A tyrosine on a helix of Coriobacteriales phosphoglycerate mutase lay at the centre of the target site, where three helices of a 92-residue minibinder met it. All structures and outcomes described here were predicted rather than measured, and real binding may differ.

Target sequence: MTKHLYLMRHAVTVFNERKKIQGWCDSPLSPYGEAQAKRVADMLDERGIQFDHAYCSTSSRTAQTLMLATRNNLPFERLDELREYGFGLLEGESTRLAPPVPFGAALVQYGGESTYQVTRRMVTALTRIMDKPDHQNVLAVSHGSSSLAFYDAFLANSKIKLALPDGSDKAAIAMPGNASIIHYSYEDGQFSAQEVLEPDFSDLDELHLNEKTIHPRWLYEHL

Starting binder sequence: SDDDDDQLGGLTPEEAAAKMDRLLQRMIKAHDEGDERKALNLFVMAAILFSKNPSLDAEEVVERAKEIAEERGVDAANLLEVFAELLEAAQQ

This is the structural model for those sequences.
Amino acid sequence: MTKHLYLMRHAVTVFNERKKIQGWCDSPLSPYGEAQAKRVADMLDERGIQFDHAYCSTSSRTAQTLMLATRNNLPFERLDELREYGFGLLEGESTRLAPPVPFGAALVQYGGESTYQVTRRMVTALTRIMDKPDHQNVLAVSHGSSSLAFYDAFLANSKIKLALPDGSDKAAIAMPGNASIIHYSYEDGQFSAQEVLEPDFSDLDELHLNEKTIHPRWLYEHL
Amino acid sequence: SDDDDDQLGGLTPEEAAAKMDRLLQRMIKAHDEGDERKALNLFVMAAILFSKNPSLDAEEVVERAKEIAEERGVDAANLLEVFAELLEAAQQ
């Protein structure tokens, strides 16, 4: 019987907003990211999607996203295997220093992980998860580049084609953003990407989601 | 496409070995060309083929992949190291 994996990229974090490299290092969801994750919960309800099991990485940004997206109503397990690439000495540096995606082995020179290492652990963990009994509709919250590596691992099976950030594939769907979900069907060790699920976030205002809080960007502008 | 063979299980030992060799050739070629998305897909397809065909031996498959990379003059050291780890884990 065909099973379903919903692989979600965590919502926007403080480091995402600051354009800092965020692999194994971590930062909290921003107020905008919290709003995104709550909007995902609404979308899942509207589409009638319910999960029997849930997983996230050991980075707290994925647990925070999962709890909001499920209205904190679903137990979950944290797995090291679902983490973002380790970026080694690039952790916390400007995203301008990141090599282009796909990384290949480019991060290894900085003590980070290769694309093959990330793919191995992502595929191993998600296959193990989906092979468990009573796992028919599973939520897994992971990260941007790790999710792309997993998607690429099963590219030949995909009903959708995700674009690289450089726009080199004209027929592709844009790479899904924070708080988006890639829905996979699963059967006998093989995943097939079916669609991207992403709420409309266009009405969210990241600077004013909490009127008692000012964004520190204003401080930099008035130095 | 119609030219892609997705049959990974139910193969004779000869069919599994031949298919593995073709996947390894394509994987190393894609890696050499910088097409890392294709290389990753073939990497995983090779691992799935391995897991479904007990006639395949991890040390022999990895040795063959190293031979292909050497024959093509391709630097695939990290890819091959991770591939070996993956197949050894699957064989246990």
């Amino acid at each position: 019987m065909t099973k379903h994996l919903y692989l979600m990229r965590h919502a926007v974090t403080v480091f995402n907003e600051r354009k800092k490299i965020q692999g194994w290092c971590d930062s909290p969801l921003s107020p905008y990211g919290e709003a995104q994750a709550k909007r995902v919960a609404d979308m899942l309800d509207e589409r009638g999607i319910q999960f029997d099991h849930a997983y996230c990485s050991t980075s707290s940004r994925t647990a925070q996203t999962l709890m909001l997206a499920t209205r904190n109503n679903l137990p979950f397990e944290r797995l090291d295997e679902l983490r973002e690439y380790g970026f080694g000495l690039l952790e916390g540096e400007s995203t301008r220093l990141a090599p282009p995606v796909p990384f290949g082995a480019a991060l290894v020179q900085y003590g980070g992980e290769s694309t093959y290492q990330v793919t191995r652990r992502m595929v191993t963990a998600l296959t193990r998860i989906m092979d468990k009994p009573d796992h028919q509709n599973v939520l897994a919250v992971s990260h941007g580049s790790s999710s792309l590596a997993f998607y690429d691992a099963f590219l030949a099976n995909s009903k959708i084609k995700l674009a690289l950030p450089d726009g080199s594939d004209k027929a592709a769907i844009a790479m899904p953003g924070n708080a988006s979900i890639i829905h996979y069907s699963y059967e006998d060790g093989q995943f097939s990407a079916q669609e991207v699920l992403e709420p409309d976030f266009s009405d969210l205002d990241e600077l004013h989601l909490n009127e008692k809080t000012i964004h520190p960007r204003w401080l930099y502008e008035h130095l | 496409s119609d030219d892609d063979d997705d049959q990974l299980g139910g193969l004779t030992p000869e069919e599994a070995a031949a298919k593995m060799d073709r996947l390894l050739q394509r994987m190393i070629k894609a890696h050499d060309e910088g097409d890392e998305r294709k290389a990753l897909n073939l990497f995983v397809m090779a691992a799935i083929l391995f897991s479904k065909n007990p006639s395949l031996d991890a040390e022999e498959v990895v040795e063959r992949a190293k031979e292909i990379a050497e024959e093509r003059g391709v630097d695939a050291a990290n890819l091959l190291e991770v591939f070996a780890e993956l197949l050894e884990a699957a064989q246990q």

Each trial mutated the baseline, the best binder up to that point, and was compared with it.

## Trial 1: L79I

Binder Leu79, on helix 5, rested against target Tyr116. Were the binder to take on L79I, the predicted result would be a loss of binding. The variant could not be placed reliably, so a need for leucine's shape was only a tentative explanation.

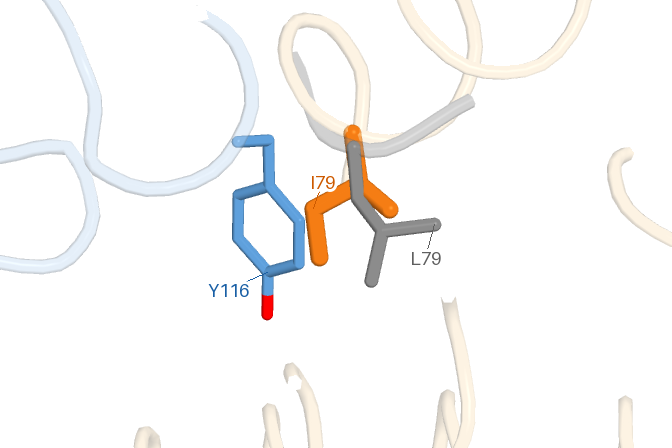
L79I beside target Tyr116, with the old side chain in gray, the new one in orange and target residues in blue. Here and below, any dashes link polar atoms that lie close in one sampled model; a bond that most other predictions lack is treated as absent in the text.

## Trial 2: L40V

Binder Leu40, on helix 3, contacted target Thr115, Tyr116 and Thr119. Swapping in L40V was predicted to give a far stronger binder, which became the baseline. Val40 sat against target Thr119, Asp152 and Ala153, suggesting that a shorter side chain fitted better between the two target helices.

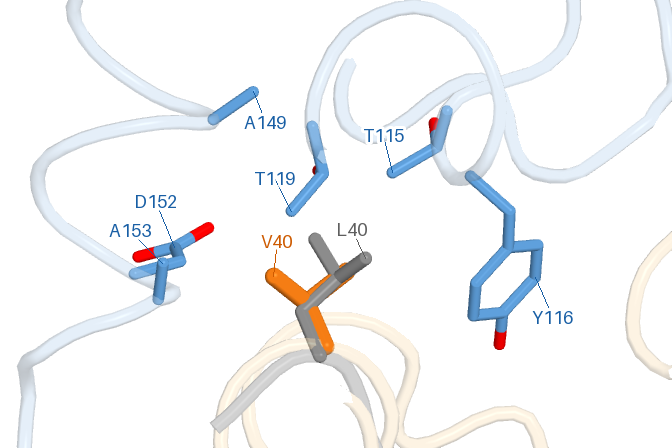
L40V among target Thr115, Tyr116, Thr119, Asp152 and Ala153.

## Trial 3: N78R

Binder Asn78, on helix 5, formed a hydrogen bond with target Ser114. Carrying N78R, the binder was expected to bind far worse than the baseline. No dependable pose emerged, but arginine may have been too long for this close polar contact.

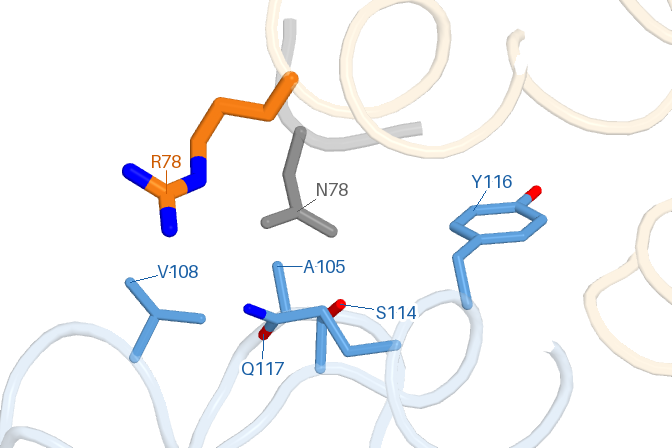
N78R near target Ser114, Tyr116 and Gln117.

## Trial 4: L79P

Binder Leu79 lay against target Tyr116. Our model estimated that L79P greatly diminished binding. Pro79 still touched the tyrosine, so the cost probably arose in the backbone, where proline lacks the amide hydrogen that helical bonding requires.

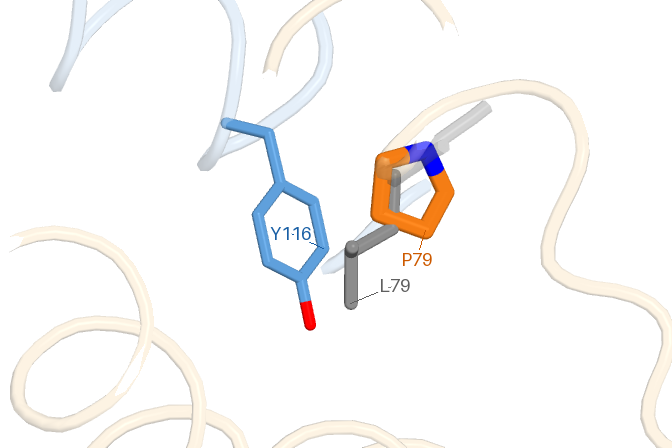
L79P beside target Tyr116.

## Trial 5: N78H+L79V

Binder Asn78 and Leu79 met target Ser114 and Tyr116, respectively. Were the binder to adopt N78H+L79V, predicted binding would be about the same, and the baseline stood. His78 kept the hydrogen bond and packed against target Ser114 and Gln117, Val79 retained the tyrosine contact, and binder Phe43 reached target Thr119. The mutations may have been individually neutral or may have offset each other.

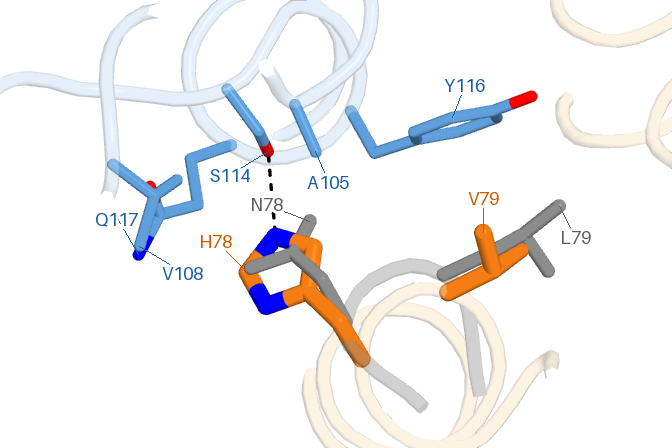
N78H+L79V near target Ser114, Tyr116 and Gln117.

## Trial 6: R37I+L79W

Binder Arg37, on helix 3, formed a salt bridge with target Asp152, touched Leu164 and hydrogen-bonded to the Leu162 backbone; binder Leu79 met target Tyr116. Swapping in R37I+L79W left a far weaker binder in the prediction. Its placement was uncertain. Crowding by tryptophan or loss of arginine's polar contacts could have contributed.

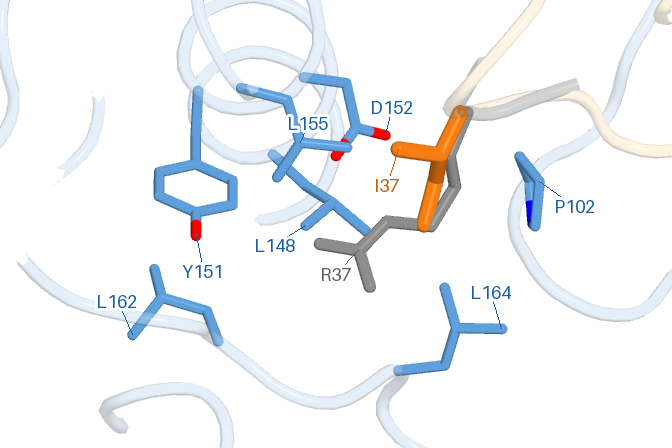
R37I, laid onto the earlier design's pose, near target Asp152, Leu162 and Leu164.

## Trial 7: F43M

Binder Phe43, on helix 3, leaned on target Tyr116. Carrying F43M, the binder was predicted to bind far worse than the baseline. Met43 nevertheless touched target Tyr116 and Thr119, and binder His31 and Glu36 gained packing against the tyrosine. These contacts did not explain the loss, though a rigid aromatic ring may have suited the tyrosine better than a flexible chain.

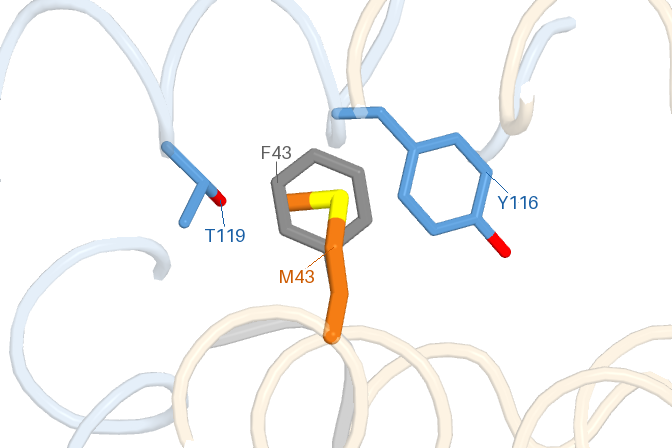
F43M beside target Tyr116 and Thr119.

## Trial 8: N78H+A89I

On helix 5, binder Asn78 hydrogen-bonded to target Ser114, while Ala89 only grazed target Arg120. Our model estimated that N78H+A89I boosted binding, and both mutations were carried forward. His78 again added packing against target Ser114 and Gln117, and Ile89 reached target Thr124. Binder Phe43 and Glu85 gained packing with target Thr119 and Arg120, respectively. Broader coverage of the target helix probably helped, although neither mutation was tested alone.

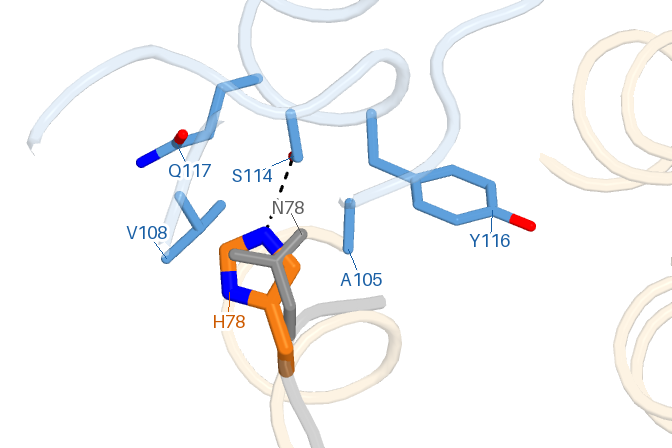
N78H near target Ser114, Tyr116 and Gln117.

## Trial 9: H78T+I89H

Binder His78 engaged target Ser114 and Gln117, and Ile89 touched target Thr124. Were the binder to take on H78T+I89H, the computed result would be a large loss of binding. Thr78 contacted target Ala105 instead, and His89 found no lasting partner. Helix 5 had apparently lost its hold at two points.

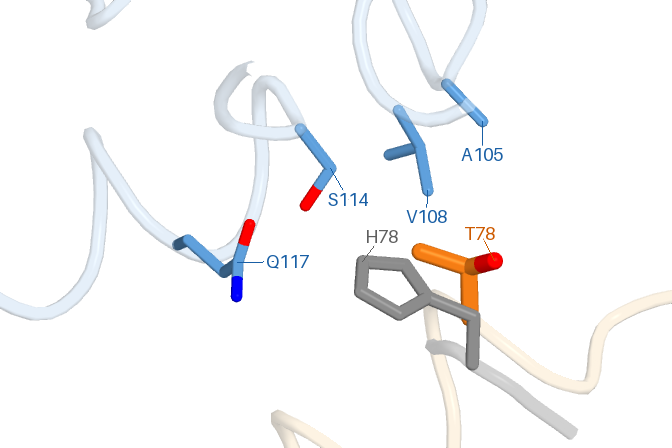
H78T near target Ala105, Ser114 and Gln117.

## Trial 10: V40Y+F43V

Binder Val40 sat against target Thr119, Asp152 and Ala153, and binder Phe43 against target Tyr116 and Thr119. Swapping in V40Y+F43V was expected to leave a far weaker binder. No reliable complex was obtained. Tyrosine may have overfilled a tight space, and removing the ring at position 43 may have added to the cost.

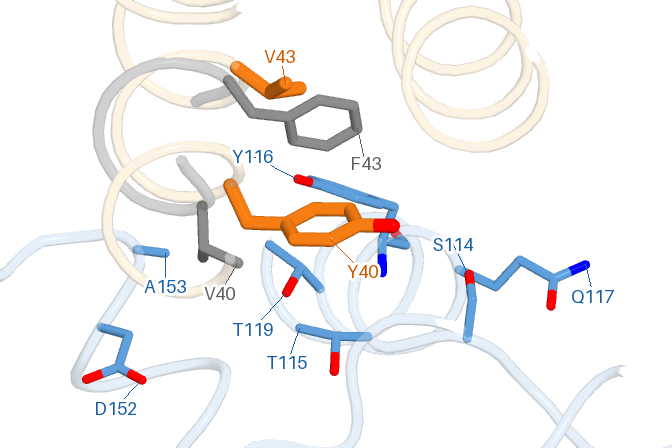
V40Y+F43V, laid onto the earlier design's pose, near target Tyr116, Thr119, Asp152 and Ala153.

## Trial 11: D6L+E36H

Binder Asp6, on helix 1, had no consistent target contact; Glu36, on helix 3, touched target Pro102 and Gly104 and hydrogen-bonded to Tyr116. Carrying D6L+E36H, the binder was predicted to bind better than the baseline and replaced it. Leu6 reached target Ala156, His36 kept the loop contacts without the hydrogen bond, and binder His31 packed against target Tyr116. Added nonpolar contact was a plausible cause, but the two contributions were not separated.

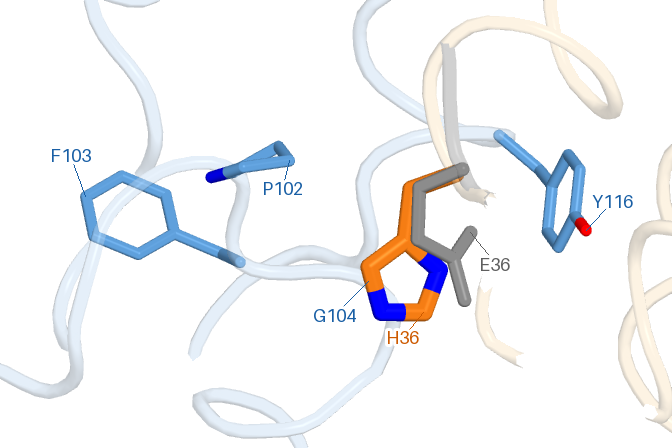
E36H near target Pro102, Gly104 and Tyr116.

## Trial 12: L8Y+I89D

Binder Leu8, in a loop, brushed target Gln190, while Ile89 lay against target Arg120 and Thr124. Our model estimated that L8Y+I89D boosted binding, and the pair joined the baseline. Tyr8 packed against the glutamine, and Asp89 formed a salt bridge with the arginine and a hydrogen bond with the threonine. Binder Asn41 also bonded to the backbone of target Ala156. Together these gains apparently outweighed lost packing of binder Val44 and Ile48 against target Val123 and Phe154.

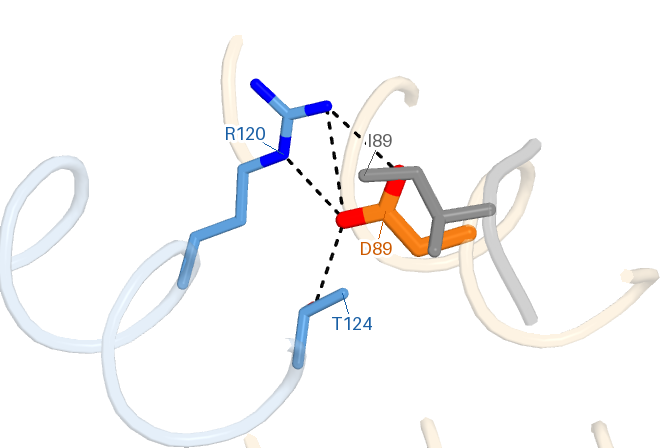
I89D beside target Arg120 and Thr124.

## Trial 13: V82Q+L86Q

On helix 5, binder Val82 contacted target Tyr116, Gln117 and Arg120, and binder Leu86 shared that arginine. Were the binder to adopt V82Q+L86Q, the expected result would be weaker binding. Both glutamines stayed in contact, with Gln82 hydrogen-bonding to the arginine, but binder Glu85 lost its salt bridge there and Phe43 left target Thr119. This stretch seemed to prefer nonpolar packing.

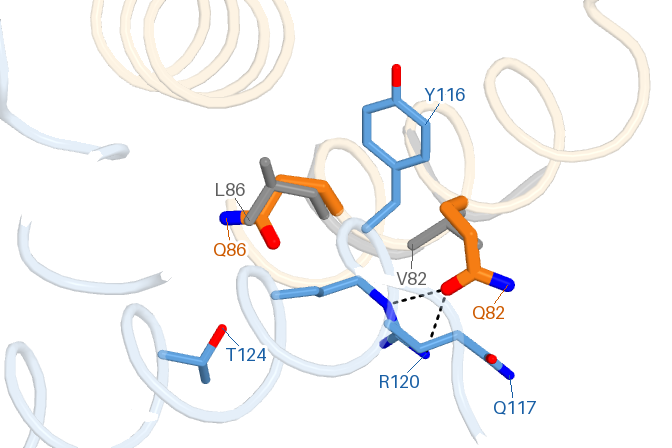
V82Q+L86Q near target Tyr116, Gln117 and Arg120.

## Trial 14: Y8M+L86S

Binder Tyr8 and Leu86 rested on target Gln190 and Arg120, respectively. Swapping in Y8M+L86S was predicted to leave a weaker binder. Both replacements only skimmed their partners. Binder Ile48 regained target Phe154, but contacts of binder Leu6 and Asn41 with target Ala156, and of Phe43 with target Thr119, disappeared. The smaller side chains probably loosened the interface.

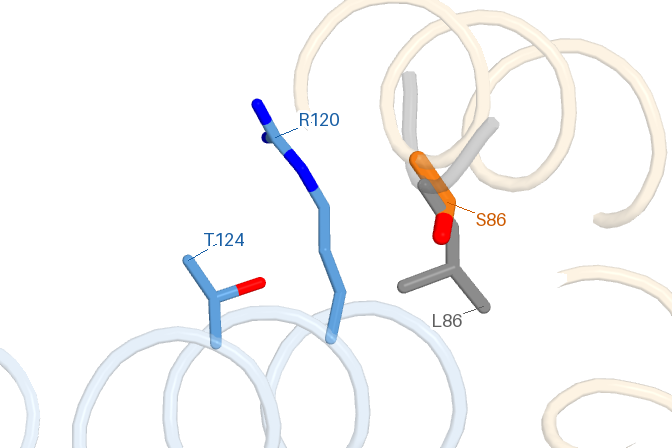
L86S beside target Arg120 and Thr124.

## Trial 15: R37N

Binder Arg37 paired with target Asp152, touched Leu155 and Leu164, and bonded to the Leu162 backbone. Carrying R37N, the binder was expected to bind much like the baseline, which was retained. Asn37 kept only packing against the aspartate, while binder Val40 gained target Tyr116. The salt bridge apparently added little, perhaps because pairing charges requires stripping away their water.

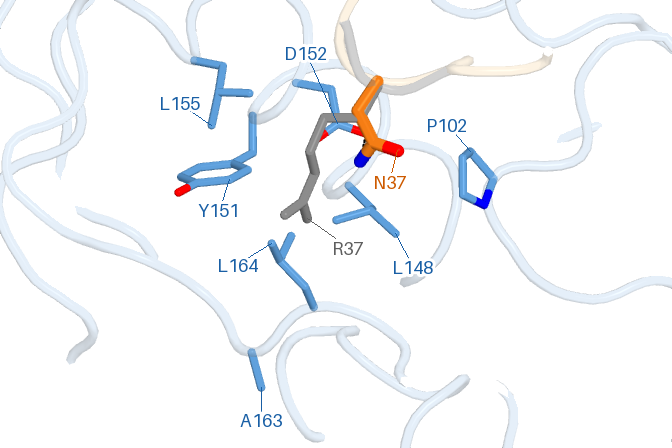
R37N near target Asp152, Leu155 and Leu164.

## Trial 16: L86V

Binder Leu86 lay along target Arg120. Our model estimated that L86V diminished binding. Val86 kept that contact, but binder Leu6 and Phe43 parted from target Ala156 and Thr119, and binder Lys52 lost its hydrogen bond to the backbone of target Asp188. Valine, shorter and less suited to helices, may have shifted how the binder sat.

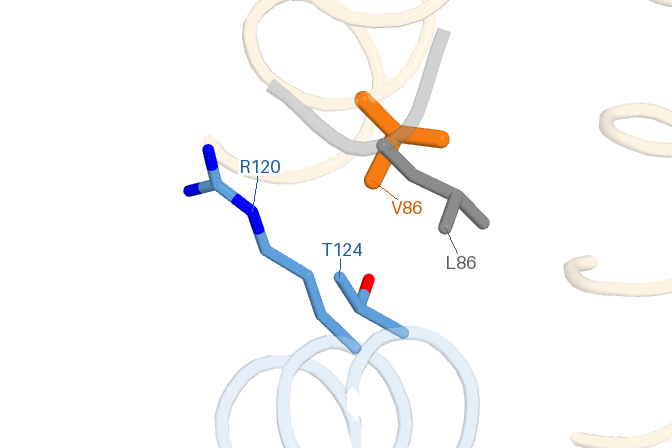
L86V beside target Arg120 and Thr124.

## Trial 17: V40S+H78Q

Binder Val40 touched target Thr115, Thr119, Asp152 and Ala153; binder His78 engaged target Ser114 and Gln117. Were the binder to take on V40S+H78Q, predicted binding would hardly change, and neither mutation was kept. Ser40 made only glancing contacts, Gln78 preserved the hydrogen bond to target Ser114, and binder Val44 regained target Val123. Small size at position 40 seemed more important than close packing.

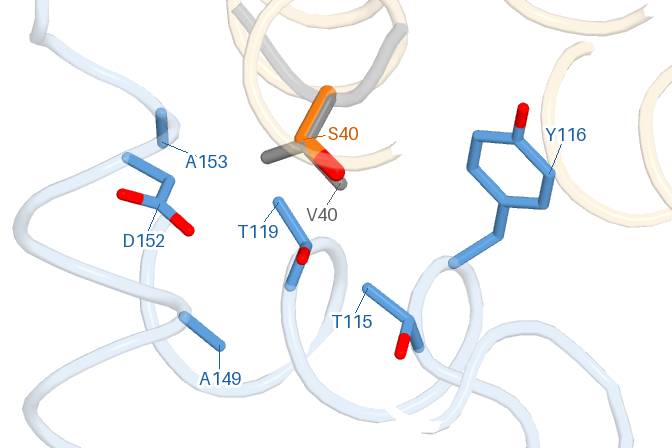
V40S among target Thr115, Thr119, Asp152 and Ala153.

## Final design and target preferences

The best design came from trial 12 and differed from the start by D6L+L8Y+E36H+L40V+N78H+A89D. It was predicted to bind far better than the start, through a confidently modelled interface.

Final binder sequence: SDDDDLQYGGLTPEEAAAKMDRLLQRMIKAHDEGDHRKAVNLFVMAAILFSKNPSLDAEEVVERAKEIAEERGVDAAHLLEVFAELLEDAQQ

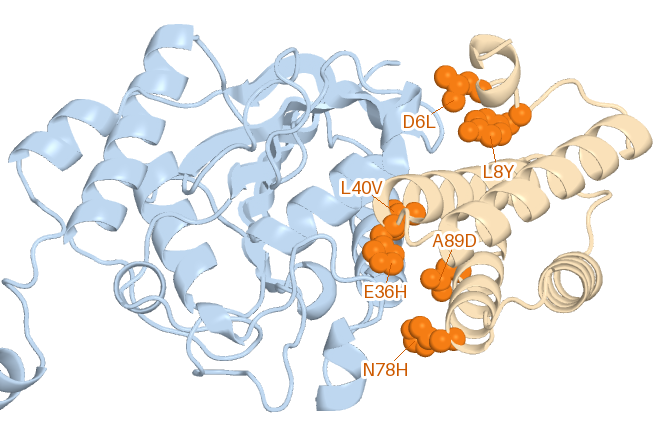
The whole final complex, with the target in pale blue, the binder in pale orange and side chains differing from the start as orange spheres.

The predictions favored surrounding target Tyr116 with binder His31, an aromatic Phe43 and aliphatic residues at 79 and 82, together with a small side chain at binder position 40. Target Arg120 was best matched by binder Val82 and Leu86 for packing and Glu85 and Asp89 for charge. Binder position 78 suited a medium-sized polar residue able to hydrogen-bond to target Ser114. At the edges, binder Leu6, Tyr8 and His36 were favored, although, like His78 and Asp89, they were introduced only in pairs. Binder Arg37 could give way to asparagine despite its extensive contacts.

The predictions disfavored bulk at binder position 40, loss of the ring at 43, arginine at 78, proline or isoleucine at 79, and valine at 86. Paired mutations also argued against tryptophan at 79, threonine at 78 with histidine at 89, and polar residues at 82 and 86.